# Reviewing a nanobody against an HxsD-like protein

The nanobody covered a largely helical surface of an HxsD-like protein from Myxococcota, where a hydrophobic patch lay alongside several acidic side chains. All structures here, and all judgments of whether binding rose, fell or held, were computed rather than measured.

Target sequence, possibly a single domain: MIELRFDPELYSAEAIEGALVLYGDFAELSLDKQVDAYVVRLASRGEHPEQVLADEFANYCLGATIETRPD

Starting nanobody: QVQLVESGGGLVQPGGRLRLSCAASGFTSNVYYVQWYRQSPGTERELVAAITSIAGKTDYGDSVKGRFTISRDNAKTTVYLEMNSLKPEDTATYYCSAIYRGQQYWGRGTQVTVSS

The predicted pose of the binder on its target:
Amino acid sequence: MIELRFDPELYSAEAIEGALVLYGDFAELSLDKQVDAYVVRLASRGEHPEQVLADEFANYCLGATIETRPD
Amino acid sequence: QVQLVESGGGLVQPGGRLRLSCAASGFTSNVYYVQWYRQSPGTERELVAAITSIAGKTDYGDSVKGRFTISRDNAKTTVYLEMNSLKPEDTATYYCSAIYRGQQYWGRGTQVTVSS
Repeated sequence: MIELRFDPELYSAEAIEGALVLYGDFAELSLDKQVDAYVVRLASRGEHPEQVLADEFANYCLGATIETRPD
Repeated sequence: QVQLVESGGGLVQPGGRLRLSCAASGFTSNVYYVQWYRQSPGTERELVAAITSIAGKTDYGDSVKGRFTISRDNAKTTVYLEMNSLKPEDTATYYCSAIYRGQQYWGRGTQVTVSS
């Protein structure tokens, strides 16, 4: 199981929530919205290594945030 | 050093087709999120298409849906943009972008001109 921490000033909750849906078939996922971080816990369902899924998850979260915000 | 290189741009008549390529090198893995953007003079940069590595999700801008197709060759770290039924309003500089481990990387762009 991997914990990912996202800075709310750099990542939108909407982008992270979309990623939870997209990657739900690949991993068990939860989101905890804390005062200073969006905390995602990721456990692979076994098809892919956890670190590989965590890397793609984080890449998508940043990309989706950028796509939904003006530069 | 990460590098993204676009190719395949050019001059084409309306109704024509082009295939753009984005070749990536210098990444420590092939797990990165790739986007195509375009920009015409005097406009904001516009998302054209995007593709994930593992999930296989693709997204398209509304103005290109049904005409453009993004695809990825995982074995060769190349992303393609197939552009069909090209229109004069598709004229722009097209940029490849990749997102990897909190960083966004950009290519230099390739020019696409659709004119009679």

Numbering runs sequentially along each chain, without an antibody scheme. Initially, the binder's CDR1 lay across the target's D55, E56, N59, Y60, G63 and E67. CDR2 reached the patch around target L22, Y23 and F26, while CDR3 met target D55, N59, L62 and G63. Each round modified the best design so far, called the reference.

## Round 1: V31E and Y33L

The likely effect of V31E and Y33L in CDR1 was much weaker predicted binding. Binder Y33 had touched target N59, Y60 and G63 and hydrogen-bonded to E67; leucine reached only G63. Binder E31 added contact with target V52 but brought negative charge near D55. Either lost contact or repulsion could have been responsible.

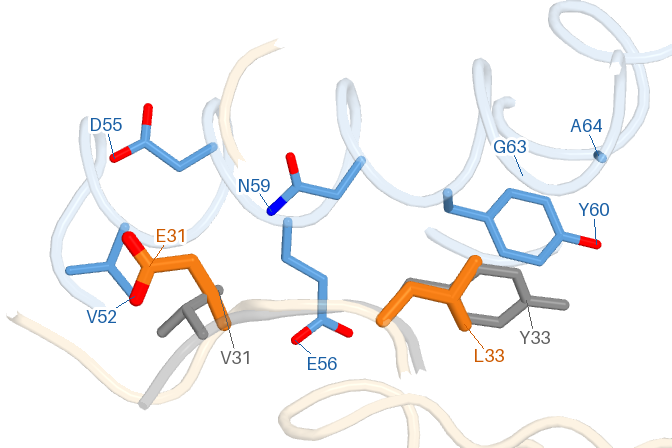
V31E and Y33L near target D55, Y60 and G63, with old side chains gray, new ones orange and target residues blue. Throughout, dashed lines are the polar contacts of just the one model drawn; the description keeps to bonds found in a majority of the models.

## Round 2: V31H and Y33D

In terms of predicted binding, V31H with Y33D was an improvement, and became the reference. Binder H31 kept valine's backbone hydrogen bond to target N59, packed against V52 and hydrogen-bonded to E56, a natural partner for histidine. Binder D33 traded tyrosine's broad contacts for a hydrogen bond to the target's Y60 backbone. The pair prevailed despite losing the bonds to target E67, though neither substitution could be credited alone.

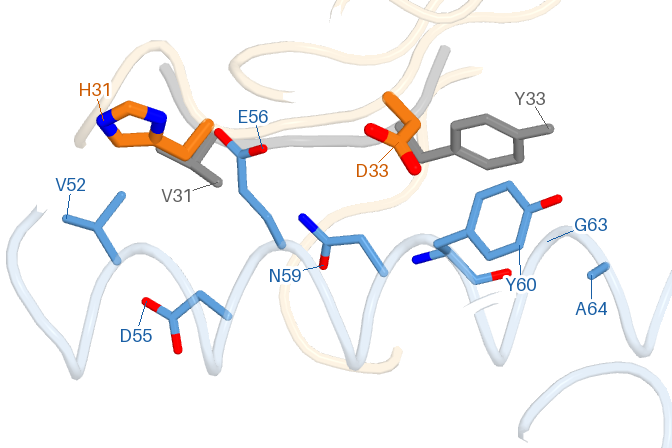
V31H and Y33D near target V52, E56, N59 and Y60.

## Round 3: D33N

According to the structural model, D33N sharply decreased binding. Binder D33 had bonded to the target's Y60 backbone, but with asparagine no reliable complex emerged. The two residues are similar in size, so the carboxylate itself may have mattered.

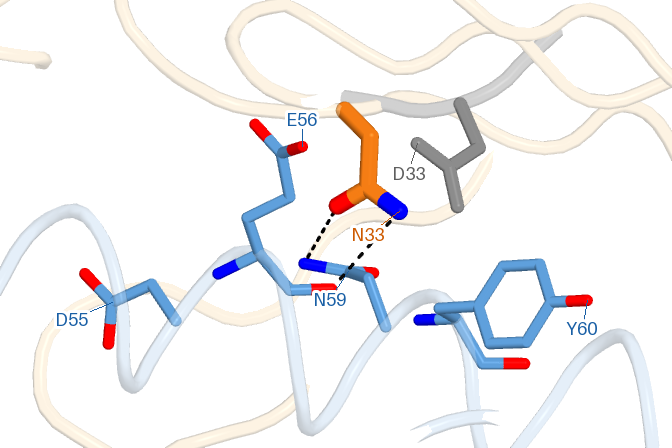
D33N near target N59 and Y60.

## Round 4: A55P

A55P in CDR2 was predicted to disfavor binding. Proline retained alanine's contacts with target L22 and Y23 and added F26, but binder D33 now lay near the like-charged target E56. Proline's rigid ring may have distorted the loop.

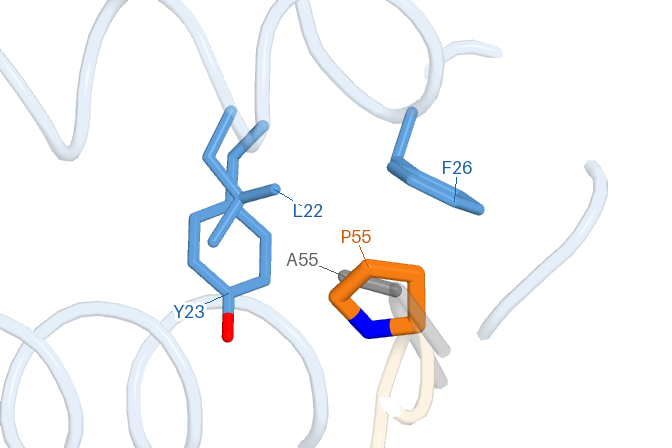
A55P against target L22, Y23 and F26.

## Round 5: Y100L and R101K

With Y100L and R101K in CDR3, binding was expected to become much weaker. Binder Y100 had only grazed target N59, while R101 rested against D55 and made a backbone hydrogen bond to N59. The variant could not be placed with confidence, leaving no contacts to explain the loss.

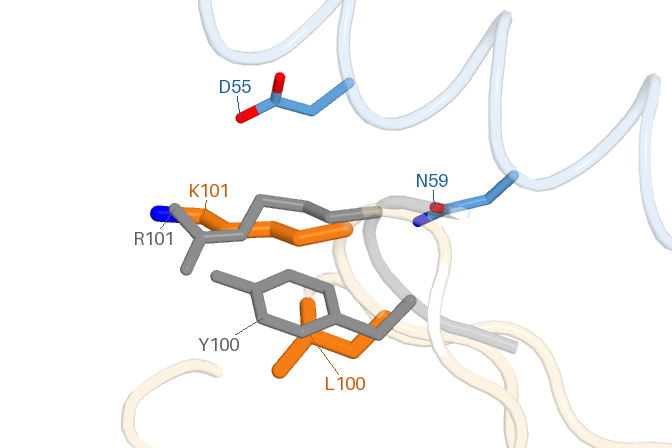
Y100L and R101K near target D55 and N59.

## Round 6: Y100F and R101K

For modelled binding, Y100F with R101K was neither a gain nor a loss, and the reference stood. Binder F100 skimmed target N59 as tyrosine had, while K101 kept the backbone bond and formed a salt bridge with target D55. Only position 100 differed from the previous round, suggesting that its aromatic ring mattered, perhaps by supporting the loop.

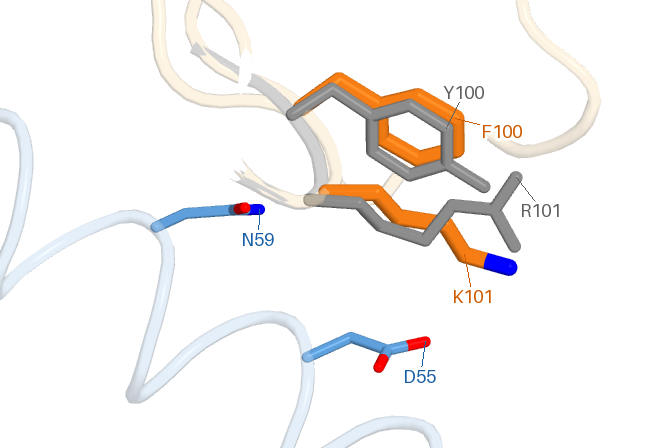
Y100F and R101K near target D55 and N59.

## Round 7: H31R and R101K

The model indicated that H31R with R101K greatly decreased binding. No dependable arrangement replaced the contacts of binder H31 and R101 with target V52, D55, E56 and N59. Since lysine had been tolerated alongside F100, suspicion fell on R31, possibly too long for histidine's site.

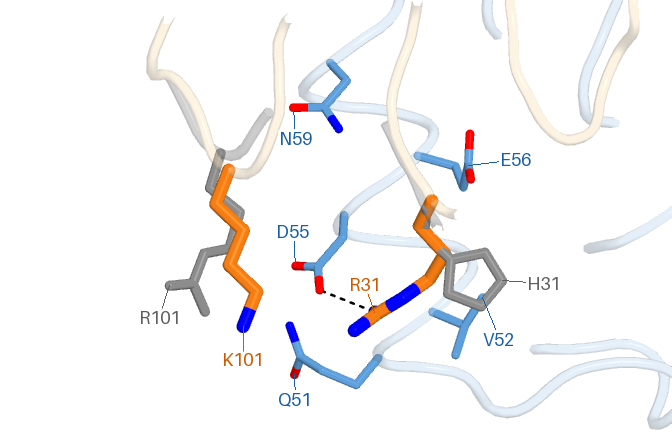
H31R and R101K near target V52, D55, E56 and N59.

## Round 8: R101T

R101T in CDR3 strongly disfavored binding in the prediction. Threonine preserved the backbone bond to target N59 but lost arginine's contact with D55. A long, positive side chain probably suited this acidic neighborhood better.

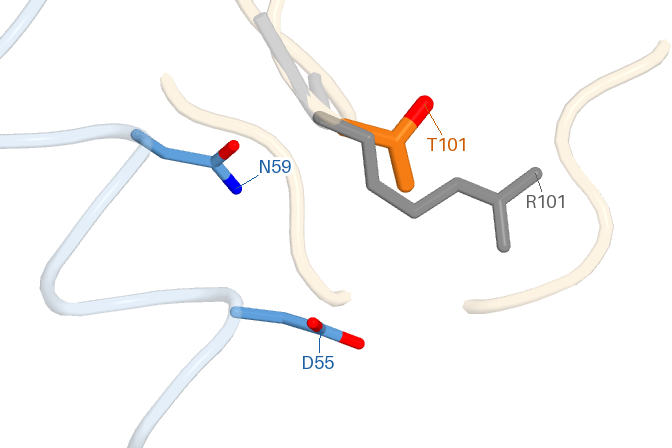
R101T near target D55 and N59.

## Round 9: T52H and I54K

The predicted result of T52H and I54K in CDR2 was far weaker binding. Binder T52 had rested on target Y60, and I54 against F26, H48 and E56. The nanobody adopted a different pose, with its H52 just brushing target I66 and its K54 brushing N59. Added bulk or a charge at the hydrophobic patch could have displaced it.

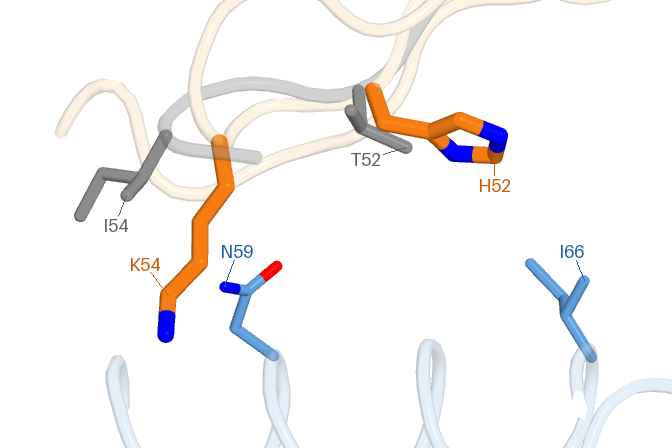
T52H and I54K near target N59 and I66, with the old binder laid onto the new pose.

## Round 10: D33K

In predicted binding, D33K was a large step backward. Replacing the aspartate that bonded to the target's Y60 backbone with a long, positive side chain yielded no credible complex. The target's acidity evidently did not make lysine suitable here.

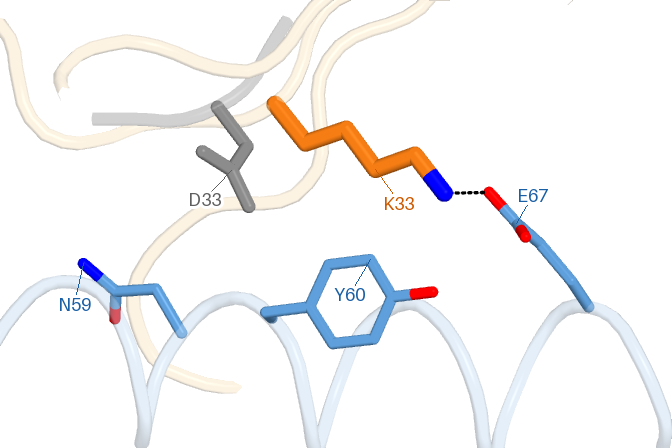
D33K near target N59, Y60 and E67.

## Round 11: I99L

According to the model, I99L in CDR3 left binding essentially unaffected and was not retained. Leucine kept isoleucine's packing against target N59 and L62 and added G63. Binder Q35 gained hydrogen bonds to target G63 and E67, and binder Q104 met target I66, yet these extra contacts brought no clear benefit.

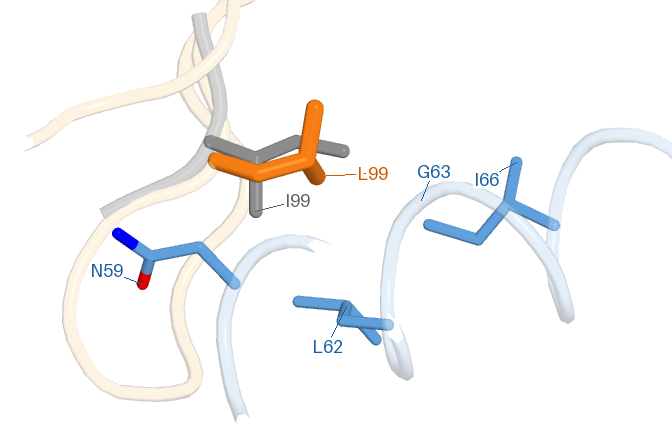
I99L near target N59, L62, G63 and I66.

## Round 12: T52P and Y100T

T52P in CDR2 with Y100T in CDR3 was computed to disfavor binding heavily. Binder position 52 moved from target Y60 to E56, and T100, unlike tyrosine, hydrogen-bonded to target D55. The pose shifted, costing binder H31 its bonds to target E56 and N59 and pressing binder D33 against the like-charged E56. Either substitution might have caused the slip.

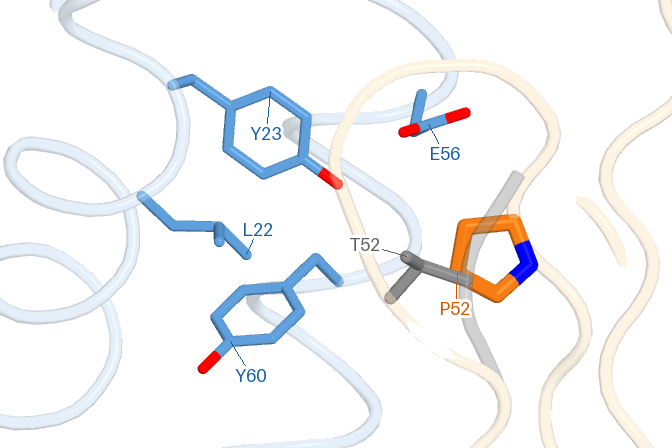
T52P near target L22, Y23, E56 and Y60.

## Round 13: R101S

The expected effect of R101S was much weaker binding. Like threonine, serine maintained the backbone bond to target N59 without touching D55. This strengthened the inference that binder position 101 needed length or positive charge.

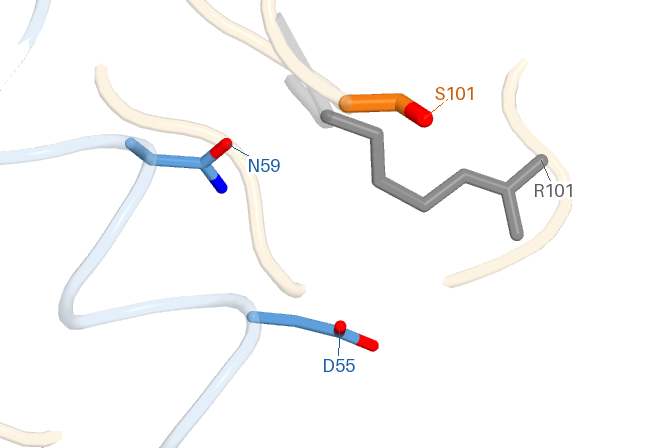
R101S near target D55 and N59.

## Round 14: I99S

In terms of computed binding, I99S was an improvement and became the reference. Serine stayed against target N59 but gave up L62; binder Q104 gained target I66, while binder R101 lost its packing on D55. The contacts did not explain the gain, although a smaller side chain may have let CDR3 settle more comfortably.

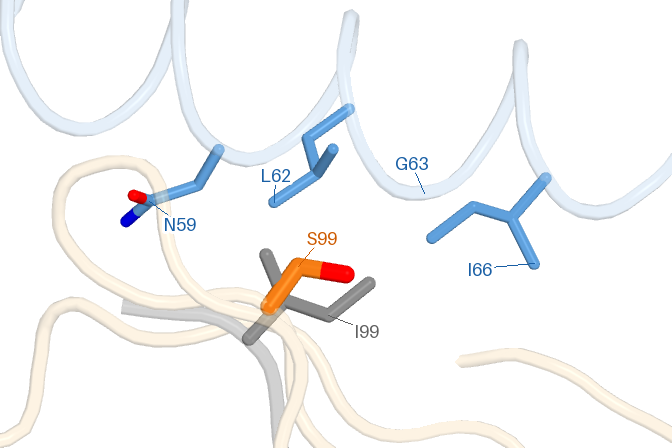
I99S near target N59, L62 and I66.

## Round 15: A55L

In the structural model, A55L markedly decreased binding. Alanine had touched target L22 and Y23; leucine left L22 and extended to F26, H48 and E56. Binder I54 lost its hold on target F26, and binder D33 approached target E56. As with proline, a larger residue seemed to disturb the fit.

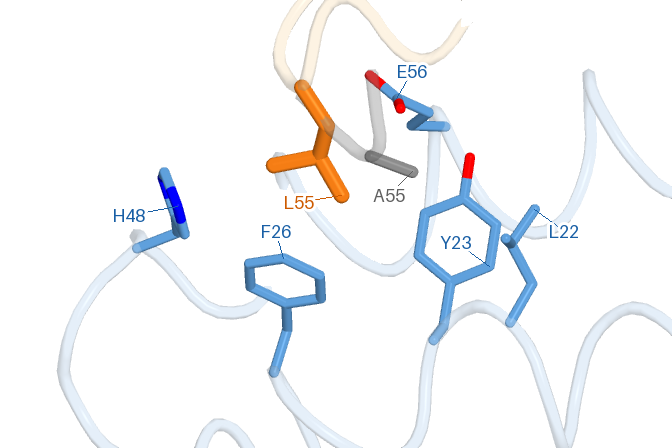
A55L among target L22, Y23, F26, H48 and E56.

## Round 16: Q35T

Q35T in CDR1 was predicted to disfavor binding strongly. Glutamine had made only glancing contact with target G63, and threonine hydrogen-bonded to N59, but in a shifted pose. Binder H31 lost its bonds to target E56 and N59, and binder D33 met the acidic E56. Glutamine may have helped keep the two surfaces aligned.

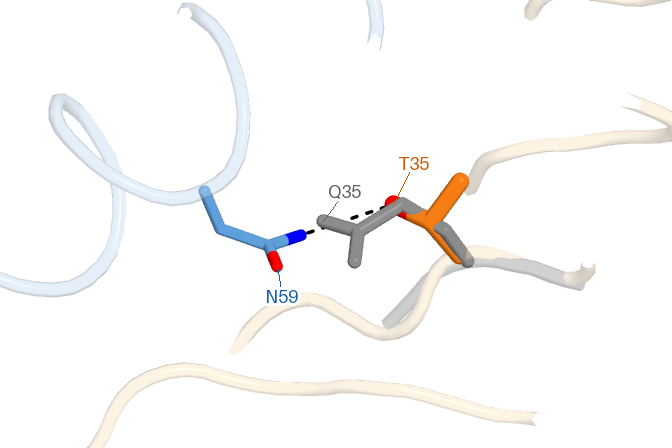
Q35T near target N59, with the old binder laid onto the new pose.

## Round 17: G102R

The predicted effect of G102R in CDR3 was stronger binding, and the variant became the reference. Glycine had scarcely reached target Y11 and L62. Arginine packed against target F6 and A58 and hydrogen-bonded to the R5 backbone. Its length and hydrogen-bonding tip apparently extended the interface onto a target strand.

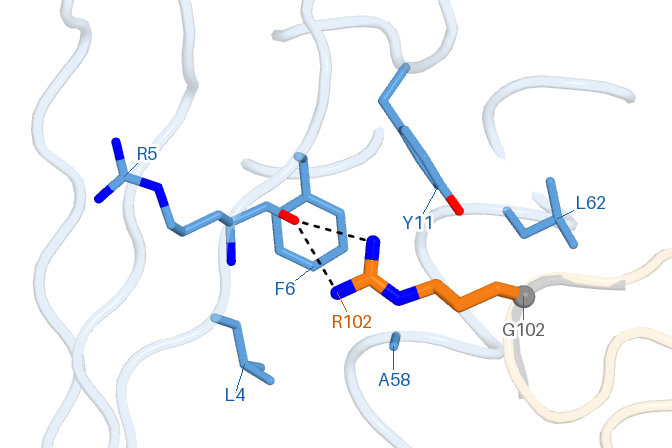
G102R near target R5, F6 and A58.

## Round 18: D33P and R101F

For predicted binding, D33P with R101F was a major step backward. Binder P33 lay against target E56 and N59 without aspartate's bond to Y60. Binder F101 lost the backbone bond to target N59 and hardly met D55, while binder R102 left target F6. Both positions had been sensitive, so the blame could not be divided.

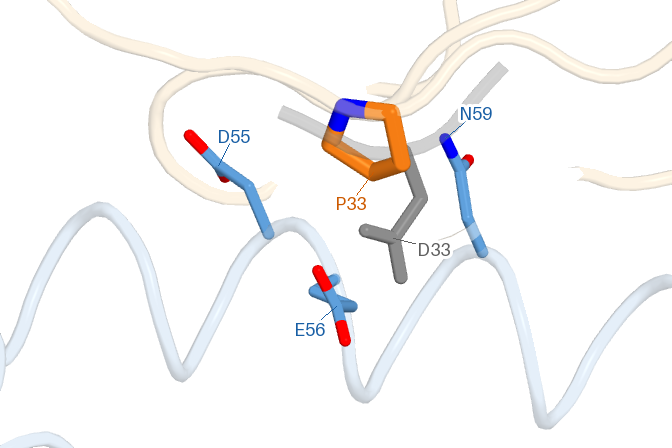
D33P near target D55, E56 and N59, with the old binder laid onto the new pose.

## Round 19: K57G

According to the model, K57G in CDR2 substantially decreased binding. Lysine had packed against target L22, which glycine only skirted. Binder D33 and D59 now lay near target E56 and E67, respectively. Lysine had probably supplied both packing and a charge that offset these acidic pairings.

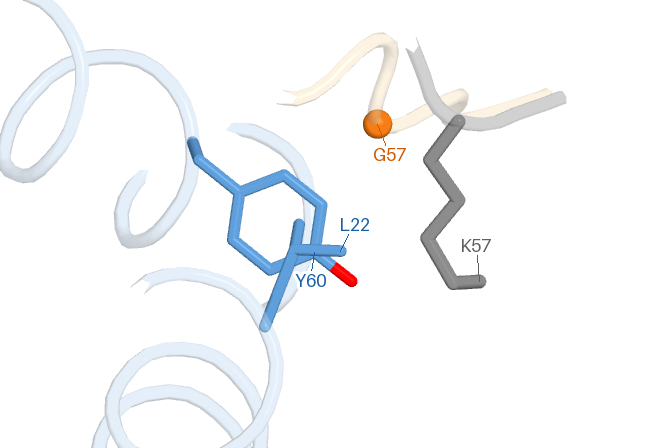
K57G near target L22 and Y60.

## The final design

The best design came from round 17 and carried V31H, Y33D, I99S and G102R. It was predicted to bind far better than the starting nanobody, with a confidently modelled interface.

Final nanobody: QVQLVESGGGLVQPGGRLRLSCAASGFTSNHYDVQWYRQSPGTERELVAAITSIAGKTDYGDSVKGRFTISRDNAKTTVYLEMNSLKPEDTATYYCSASYRRQQYWGRGTQVTVSS

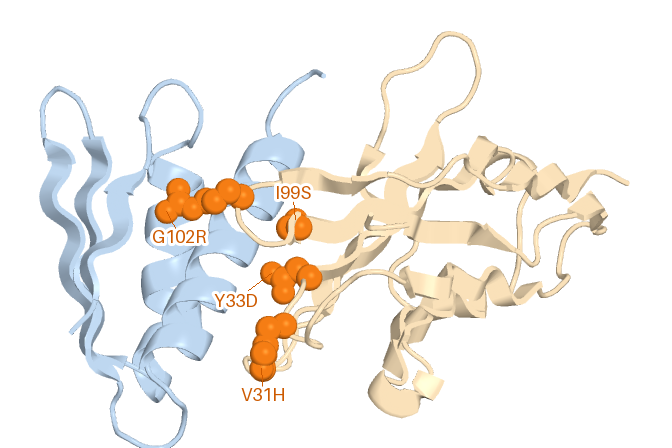
The final complex, with the target pale blue, the binder pale orange and side chains that differ from the start as orange spheres.

## What this target wants

The predictions favored hydrogen bonds along the target's E56–Y60 stretch, made by histidine at binder position 31 and aspartate at 33, with Q35 retained nearby. At the target's L22, Y23 and F26 patch, they favored hydrophobic I54, small A55 and long, positive K57 in the binder, with T52 resting on target Y60. In CDR3, they preferred serine at 99, an aromatic ring at 100, a long basic residue at 101 and arginine at 102 to reach the target's R5 backbone and F6.

They argued against replacing binder D33, enlarging A55, shortening R101 or removing the side chain of K57. Variants that brought binder D33 close to target E56 consistently had weaker predicted binding, and extra contacts did not compensate when H31 lost its hold on the target.